# An antibody Fv against ribosome-binding factor A

The starting design is an antibody Fv whose loops lie along a helical stretch of ribosome-binding factor A from the Patescibacteria group. Structures and effects on binding are all computed, and none has been measured.

Target sequence: MFKKEKSQRQKRVSELIRQIASDFINTETNKTSLITVTHVDVAPNLSQAVLFVTVFPESAEESALNFLKRKRSEIKHAVKKNTKMKRIPFFDFEIDQGEKNHQKIEEISIKSRSKK

Starting design: VH: EVQLVESGAEVKKPGASVKVSCKASGYTSGFILIHWVRQAPGQRLEWMGWISMNVRAAKYSQKFQDRVTITRDTSASTAYMELSSLRSEDTAIYYCARFTFDFVEVSGDYRFILEGYWGQGTLVTVSS VL: QSALTQPASVSGSPGQSITISCTGTSSNDLGDIDVSWFQQHPGKAPKLMLYDVSKRASGVSSRFSGSKSGNTASLTISGLQAEDEADYYCSSDPFLSPAVFGGGTKLTVL

Predicted starting complex, target first:
Amino acid sequence: MFKKEKSQRQKRVSELIRQIASDFINTETNKTSLITVTHVDVAPNLSQAVLFVTVFPESAEESALNFLKRKRSEIKHAVKKNTKMKRIPFFDFEIDQGEKNHQKIEEISIKSRSKK
Amino acid sequence: EVQLVESGAEVKKPGASVKVSCKASGYTSGFILIHWVRQAPGQRLEWMGWISMNVRAAKYSQKFQDRVTITRDTSASTAYMELSSLRSEDTAIYYCARFTFDFVEVSGDYRFILEGYWGQGTLVTVSS
Amino acid sequence: QSALTQPASVSGSPGQSITISCTGTSSNDLGDIDVSWFQQHPGKAPKLMLYDVSKRASGVSSRFSGSKSGNTASLTISGLQAEDEADYYCSSDPFLSPAVFGGGTKLTVL
Repeated sequence: MFKKEKSQRQKRVSELIRQIASDFINTETNKTSLITVTHVDVAPNLSQAVLFVTVFPESAEESALNFLKRKRSEIKHAVKKNTKMKRIPFFDFEIDQGEKNHQKIEEISIKSRSKK
Repeated sequence: EVQLVESGAEVKKPGASVKVSCKASGYTSGFILIHWVRQAPGQRLEWMGWISMNVRAAKYSQKFQDRVTITRDTSASTAYMELSSLRSEDTAIYYCARFTFDFVEVSGDYRFILEGYWGQGTLVTVSS
Repeated sequence: QSALTQPASVSGSPGQSITISCTGTSSNDLGDIDVSWFQQHPGKAPKLMLYDVSKRASGVSSRFSGSKSGNTASLTISGLQAEDEADYYCSSDPFLSPAVFGGGTKLTVL
């Protein structure tokens, strides 16, 4: 059953894109927000990729997503430069809701402990 | 064609640090990770971490993350592994291994190509 | 922590086929270990033999084959030869982290 693991190539390409995109983002100099690529989902045919991010402060999420969308072609170029992929996936960007919810739970836990 | 040459054997005292280098020669392309793997005498292979030669990315084994630092000099095609606070059980051969991931499209299907080459190993002996 | 379990040793006679197993114990139960296999002769560095479960590295004899069933990968060596006597390690994918090696299997050719 092919679905049991999203193929090894999907996993490798996902991690490769995550590393390259993260390096690109860290190279950009505007430090008004911290953008972290948490994971990447790549379609089975490698035509599309969704980069999931967290943004600090949370109020900067929309502007961060717009920044990433404006940089789509530069991120694509960085992937092409660092690989021999002839067809680069189309990149889309989303907020990592799972990691965001986890971070909020940790904040509540820390406040509860400090009030003890 | 690709060769990885590690620095020479070292003898260290407990508490010291050691830094092993790994220089790749020959032309290479694609996405490259340098892994560090050690092997104590008569024991199994033990992964320590990896570093990317393309971008600023590295990963460490949980066991070693407090004592190991992996760095690189891309202009010299060289990776380094530094292990601190040495103990006698750190006596081992330390290998670097270069893995190259490449991705080729053939007739609308993608083929994965992986190459892996190992350095000759660096013996580090920790004794009082 | 995730581990890859291998038998400590296996043996065979020249011309026979032998199989070395590699079993995953991931608590995540993603269960999908597409391992690589390395051969290591005494005093030498490991050599990549197989990746992606069954793909042979360049220059590796077709006597080496790999398979996977459930949570277990297998390396099979057919037509066993004296030079096959070595230690064999399975590992997780070198590009996915953290990397994990099995405990190794000593193959003796009698």

Numbering runs sequentially along each chain, not by an antibody convention. Heavy-chain CDR-H3 covers the target's hydrophobic Val13, Leu16 and Met85 and reaches its Arg9 and Arg87. CDR-H1 and CDR-H2 sit further along the helix, around target Gln19, Ile20 and Asp23, while the light chain meets target Gln8, Lys11 and Arg12. Each variant is built on and compared with the template, the best design up to that point.

## Heavy-chain Phe31Leu

Heavy-chain Phe31, in CDR-H1, rests against target Leu16 and Gln19. With leucine here, the predicted effect on binding is detrimental. The variant has no reliable docked structure, so I can only suggest that leucine covers this patch less well than a broad, flat ring.

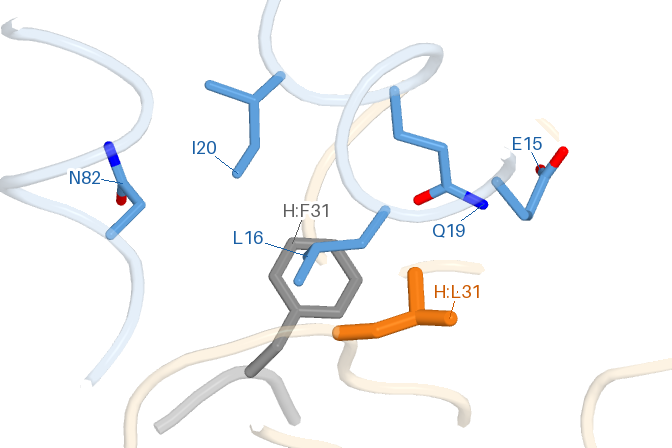
Heavy-chain Phe31Leu near target Leu16, Gln19 and Ile20, with the old side chain gray, the new one orange and target residues blue. These views use one predicted model apiece and draw its polar contacts as dashes; the text goes by what most predictions agree on, which may be fewer bonds.

## Heavy-chain Arg56Lys and Tyr110Ile, light-chain Phe95Glu

Heavy-chain Arg56 forms a salt bridge with target Asp23 and a hydrogen bond to Thr27. Heavy-chain Tyr110 lies against target Leu46 and Arg87, hydrogen bonding to Arg87 and Arg9, while light-chain Phe95 grazes target Arg12 and Glu15. After these replacements, the binder is predicted to hold the target far less tightly. Its placement becomes uncertain. Losing a guanidinium group and two rings could well be costly, but their shares cannot be separated.

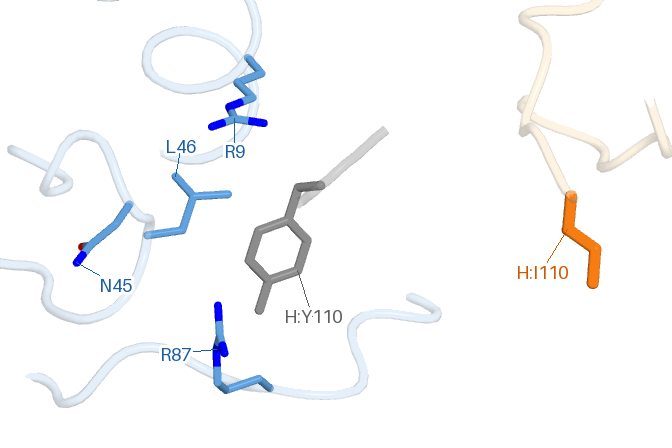
Heavy-chain Tyr110Ile, overlaid on the template's pose, with target Arg9, Leu46 and Arg87.

## Heavy-chain Asn54Thr, Val55Ile and Ala57Lys

In CDR-H2, Val55 nestles against target Gln19, Ile20 and Asp23; Asn54 just brushes target Asn82, and Ala57 target Gln19. Given all three replacements, the Fv is expected to bind much worse. No dependable pose emerges. The loop may have little room for added bulk or branching, though no single replacement can be blamed.

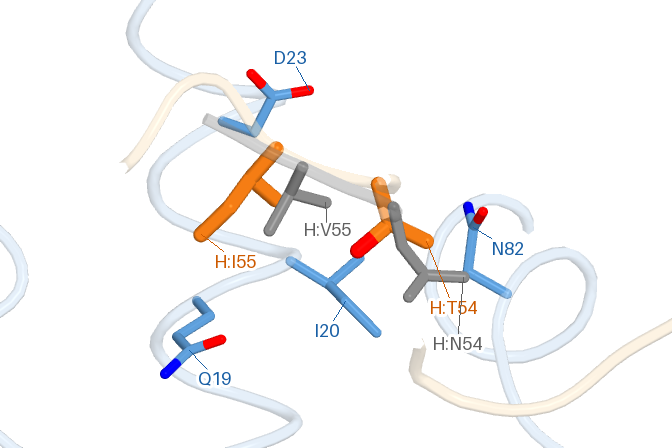
Heavy-chain Val55Ile and Asn54Thr beside target Gln19, Ile20, Asp23 and Asn82.

## Heavy-chain Ser29Gly and Asp102Val, light-chain Leu96Ile

Heavy-chain Asp102 forms a salt bridge with target Lys84, which heavy-chain Ser29 only skims. Light-chain Leu96, in CDR-L3, leans on target Lys11. When these are replaced, predicted binding stays about the same, and the template is retained.

Gly29 remains marginal and Val102 has no lasting contact, while Ile96 reaches target Arg12 as well as Lys11. Heavy-chain Asn54 and Phe112 gain packing on target Asn82 and Val13, respectively. The Lys84 salt bridge seems dispensable, or else these gains offset its loss.

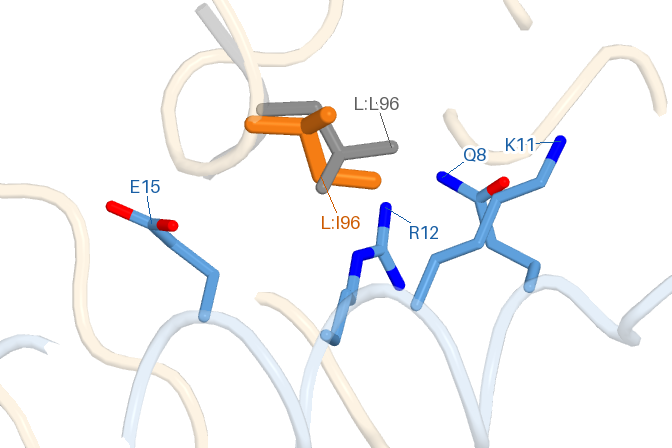
Light-chain Leu96Ile among target Gln8, Lys11, Arg12 and Glu15.

## Heavy-chain Glu105Asp, light-chain Asp34Tyr

Heavy-chain Glu105, in CDR-H3, pairs with target Arg87. Light-chain Asp34, in CDR-L1, touches target Gln8 and hydrogen bonds to it through its own backbone. The computed outcome of replacing both is an improvement, and this variant becomes the template.

The shorter Asp105 makes no persistent contact in this model. Tyr34 lies against target Gln8, and light-chain Phe95 settles onto target Glu15 and Leu16. Better light-chain packing is a plausible explanation, though this pair alone cannot establish it.

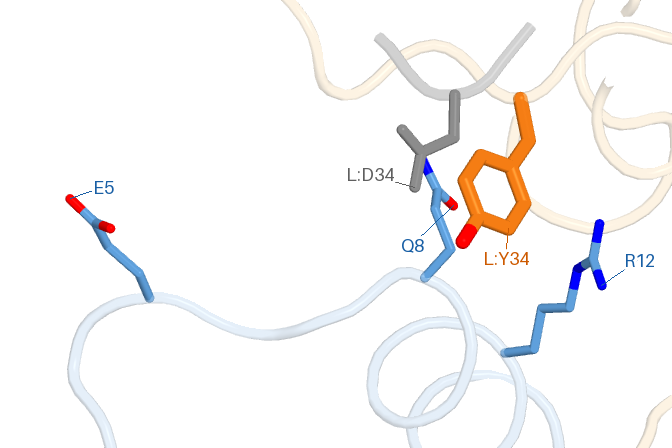
Light-chain Asp34Tyr with target Glu5, Gln8 and Arg12.

## Heavy-chain Asp102Lys and Asp105Asn, light-chain Asp52Tyr

Heavy-chain Asp102 pairs with target Lys84, and light-chain Asp52, in CDR-L2, with target Arg12; heavy-chain Asp105 has no regular partner. This variant's predicted affinity falls sharply, and the model cannot place it with confidence. Removing three acids and adding a lysine opposite a strongly basic surface probably spoils the charge match.

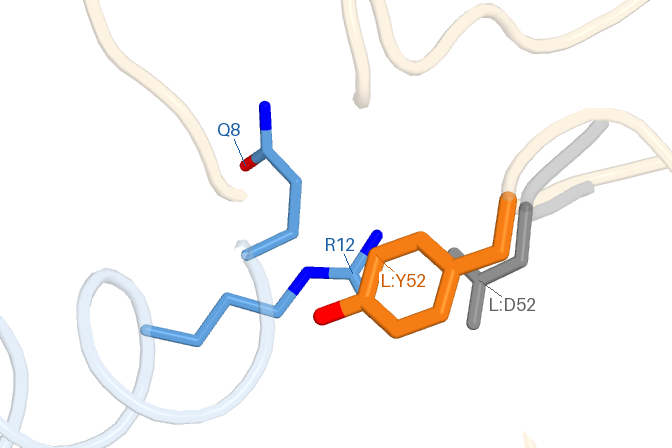
Light-chain Asp52Tyr, superimposed on the template's pose, with target Gln8 and Arg12.

## Heavy-chain Asn54Leu, Asp102Pro and Tyr110Arg

In the template, Asn54 contacts target Asn82, Asp102 pairs with target Lys84, and Tyr110 lies on target Leu46 and Arg87. The modelled verdict on this combination is strongly detrimental. With no trustworthy pose, the reasons are conjecture: proline could distort CDR-H3, and Arg110 would bring positive charge toward the target's arginines.

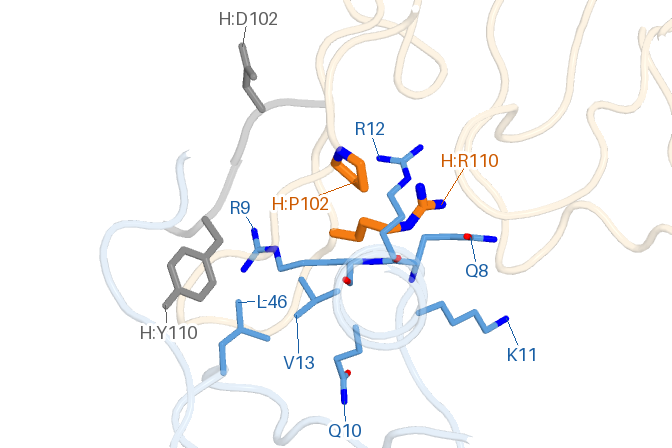
Heavy-chain Tyr110Arg and Asp102Pro, overlaid on the template's pose, with target residues including Arg9, Arg12, Val13 and Leu46.

## Heavy-chain Ala57Ser and Glu115Asn, light-chain Ile33Thr

Heavy-chain Ala57 and light-chain Ile33 make glancing contact with target Gln19 and Gln8, respectively, and heavy-chain Glu115 has no stable contact. Following these replacements, the binder is predicted to bind more tightly, and all three enter the template.

Ser57 hydrogen bonds to target Gln19, while Thr33 and Asn115 remain peripheral. Heavy-chain Phe101 gains packing on target Leu16 as light-chain Phe95 withdraws from target Arg12, Glu15 and Leu16. A small hydroxyl suits a neighboring glutamine amide, but the gain belongs to the set.

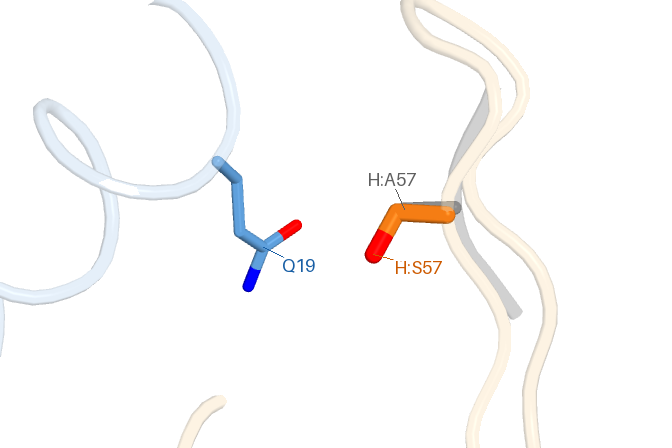
Heavy-chain Ala57Ser beside target Gln19.

## Heavy-chain Val55Trp, light-chain Leu96Asp

Heavy-chain Val55 sits against target Ile20 and Asp23, and light-chain Leu96 against target Lys11 and Glu15. Given these replacements, the Fv is expected to bind far worse. No convincing pose is found. Tryptophan may overfill the valine's site, and Asp96 would trade nonpolar packing for a negative charge near target Glu15.

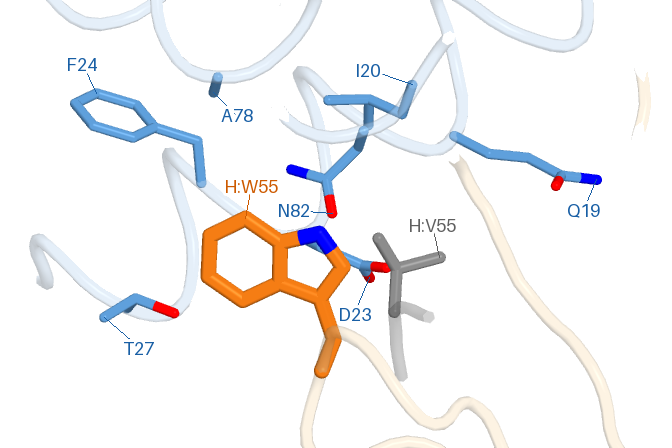
Heavy-chain Val55Trp amid target residues including Ile20, Asp23, Phe24 and Asn82.

## Heavy-chain Asn54Thr and Asp105Glu

Asn54 rests on target Asn82, and in the present template Asp105 does form a salt bridge with target Arg87. When both are replaced, predicted binding weakens greatly.

Thr54 keeps the contact with target Asn82, but Glu105 loses Arg87 and only grazes target Lys86. Heavy-chain Phe103 and light-chain Phe95 actually gain packing. The lost salt bridge may contribute, but glutamate made that bridge in the starting design, and the contacts do not explain so large a drop.

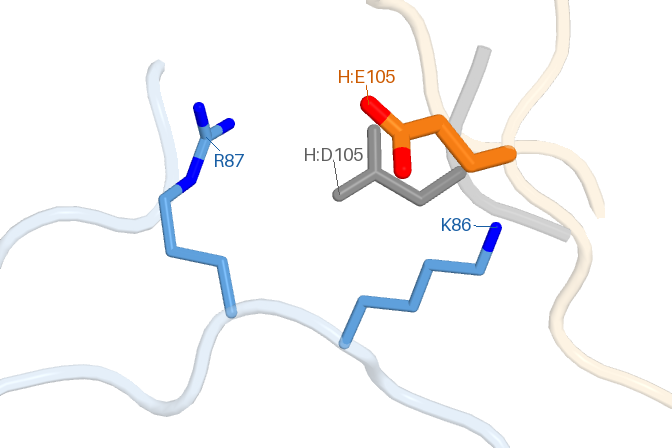
Heavy-chain Asp105Glu with target Lys86 and Arg87.

## Heavy-chain Ser29Phe

Ser29, in CDR-H1, lies at the edge of the interface, just reaching target Lys84. With phenylalanine here, the computed outcome is a decline.

The ring does pack on target Lys84, and heavy-chain Lys59 is no longer close to the like charge of target Arg18. Neither explains the loss; perhaps this loop position prefers a small residue, since glycine was tolerated in combination.

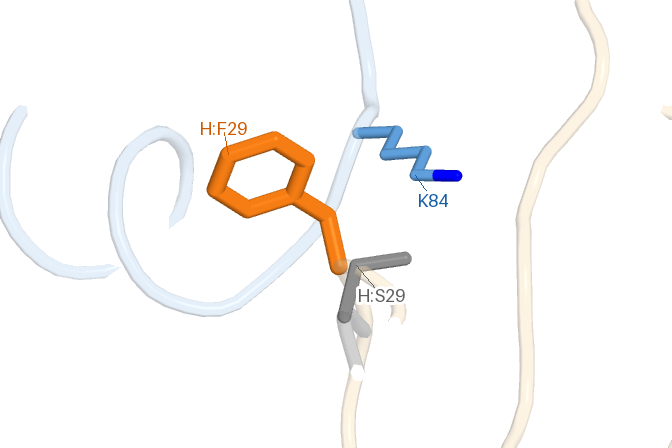
Heavy-chain Ser29Phe next to target Lys84.

## Heavy-chain Arg56Met, light-chain Phe95Trp

Heavy-chain Arg56 holds target Asp23 and Thr27, while light-chain Phe95 only brushes target Arg12 and Glu15. This variant's modelled affinity decreases.

Met56 keeps the backbone hydrogen bond to target Asp23 and packs against it, but loses the salt bridge and the bond to Thr27. Trp95 spreads over target Arg12, Glu15 and Leu16 and hydrogen bonds to the Arg12 backbone, while heavy-chain Phe101 loses its hold on Arg12 and Leu16. Either the missing arginine or competition between the rings could be responsible.

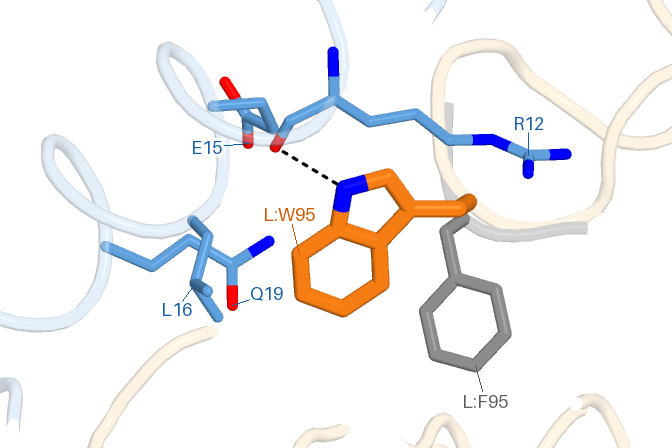
Light-chain Phe95Trp along target Arg12, Glu15, Leu16 and Gln19.

## Heavy-chain Asn54Tyr, light-chain Gly31Asn

Heavy-chain Asn54 abuts target Asn82, and light-chain Gly31, in CDR-L1, has slight contact with target Gln8. The predicted effect of replacing both is severely detrimental, and the docking becomes unreliable. Asparagine and glycine often support tight turns, so either replacement might disturb its loop.

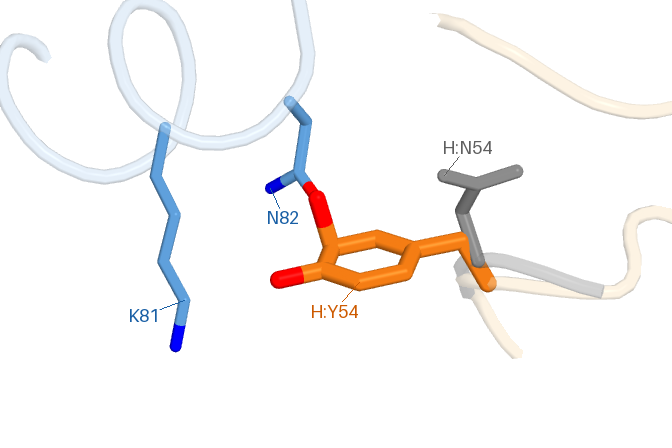
Heavy-chain Asn54Tyr near target Lys81 and Asn82.

## Light-chain Tyr34Asp

Tyr34 now lies across target Gln8, Arg9 and Arg12, with a backbone hydrogen bond to Gln8. Following a return to aspartate, the binder is predicted to bind less tightly.

Asp34 still touches target Gln8 and gains a salt bridge to Arg12, but heavy-chain Phe101 and Phe112 lose packing on target Leu16 and Val13, respectively. This single replacement isolates the tyrosine's value. A ring lying along these long side chains apparently serves better than another acid.

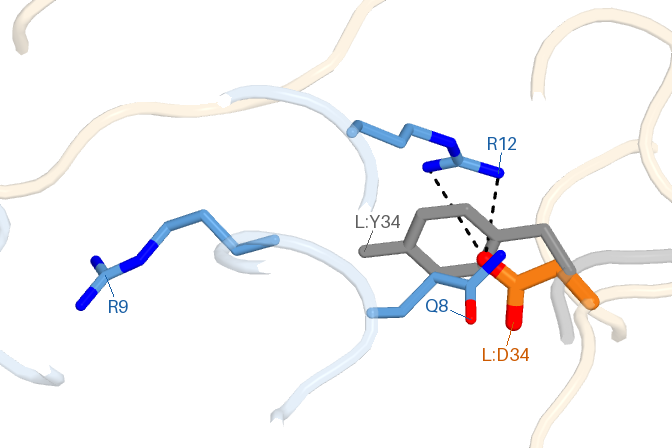
Light-chain Tyr34Asp with target Gln8, Arg9 and Arg12.

## Heavy-chain Phe101Leu

Phe101, in CDR-H3, lies against target Arg12 and Leu16. Given leucine here, the Fv is expected to bind better, and the replacement joins the template.

Leu101 keeps only Arg12, but heavy-chain Phe103 gains packing on target Val13 and Leu16, and heavy-chain Arg56 on target Asp23. I suspect that the smaller side chain lets its neighbors seat more closely on the helix.

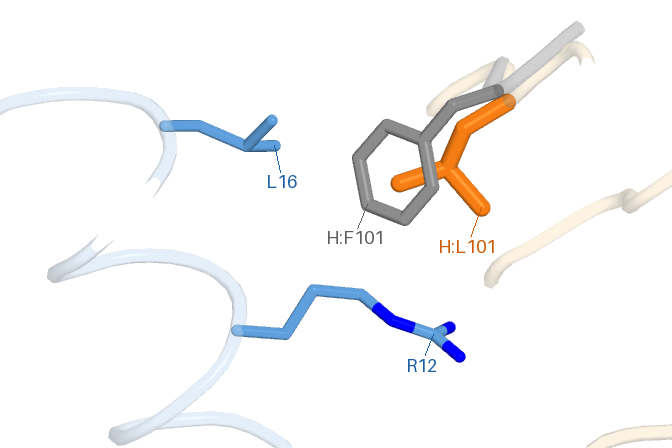
Heavy-chain Phe101Leu beside target Arg12 and Leu16.

## Heavy-chain Val55Ser

Val55 fits against target Gln19, Ile20 and Asp23. When it becomes serine, predicted binding weakens.

Ser55 retains only Asp23. Heavy-chain Arg56 loses its packing on target Asp23 and its bond to that residue's backbone, and heavy-chain Ser57 loses its bond to target Gln19. Valine's compact nonpolar branch probably positions the whole loop, which would also fit the poor showing of variants carrying isoleucine or tryptophan here.

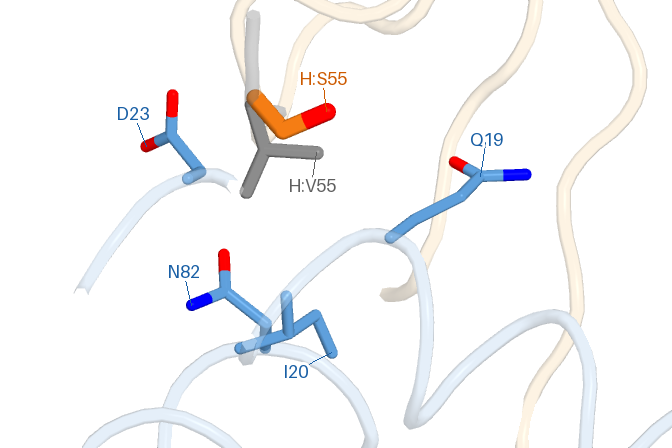
Heavy-chain Val55Ser with target Gln19, Ile20, Asp23 and Asn82.

## Heavy-chain Phe31Gly, Asn54Lys and Asp105Phe

Phe31 covers target Leu16, Gln19 and Ile20, Asn54 skims target Asn82, and Asp105 pairs with target Arg87. The computed outcome of replacing all three is a steep decline.

The binder shifts on the target. Gly31 offers only a backbone hydrogen bond to target Gln19, Lys54 forms a salt bridge with target Asp23, and Phe105 meets target Lys84 and Lys86. Heavy-chain Val55 leaves target Gln19 and Ile20, so the new contacts seem a poor exchange for the original hydrophobic seat.

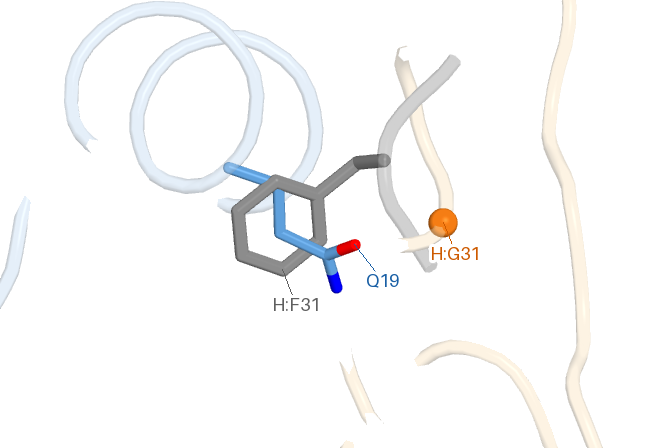
Heavy-chain Phe31Gly at target Gln19, with the template overlaid on the new pose.

## What this target wants from a binder

The best design carries heavy-chain Ala57Ser, Phe101Leu, Glu105Asp and Glu115Asn, with light-chain Ile33Thr and Asp34Tyr. Its interface is modelled with confidence, and its predicted binding is far better than the starting design's.

Final design: VH: EVQLVESGAEVKKPGASVKVSCKASGYTSGFILIHWVRQAPGQRLEWMGWISMNVRSAKYSQKFQDRVTITRDTSASTAYMELSSLRSEDTAIYYCARFTLDFVDVSGDYRFILNGYWGQGTLVTVSS VL: QSALTQPASVSGSPGQSITISCTGTSSNDLGDTYVSWFQQHPGKAPKLMLYDVSKRASGVSSRFSGSKSGNTASLTISGLQAEDEADYYCSSDPFLSPAVFGGGTKLTVL

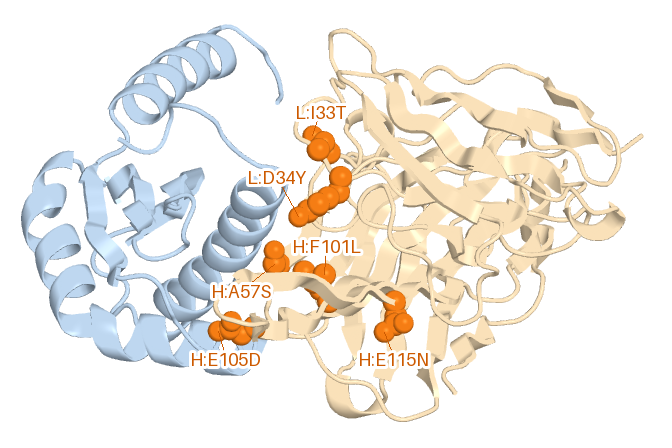
The final complex, with the target pale blue, the binder pale orange and side chains that differ from the start shown as orange spheres.

The predictions favor closely fitted nonpolar side chains along the target helix: heavy-chain Phe31 over target Leu16 and Ile20, a compact heavy-chain Val55 beside Ile20, and light-chain Tyr34 across target Gln8, Arg9 and Arg12. Leucine is preferred to phenylalanine at heavy-chain 101. Single replacements support each of these choices. Heavy-chain Phe103, Tyr110 and Phe112 extend the packing over target Val13, Leu46 and Met85, though none was tested alone.

Around this core, the models favor complementary polar groups, on less direct evidence. Light-chain Asp52 and Asp93 meet target Arg12, light-chain Asp32 meets target Lys11, and heavy-chain Asp109 and Asp105 meet target Arg9 and Arg87. Heavy-chain Arg56 holds target Asp23 and Thr27, and heavy-chain Ser57 bonds to target Gln19.

The predictions argue against stripping acids wholesale, enlarging heavy-chain Ser29, or giving up heavy-chain Phe31 or Val55. Heavy-chain Asn54 is also best left alone, since every variant that changed it fared far worse, although always alongside other replacements. An extra salt bridge or a bigger ring is no guarantee of better predicted binding, particularly when neighboring residues lose their packing.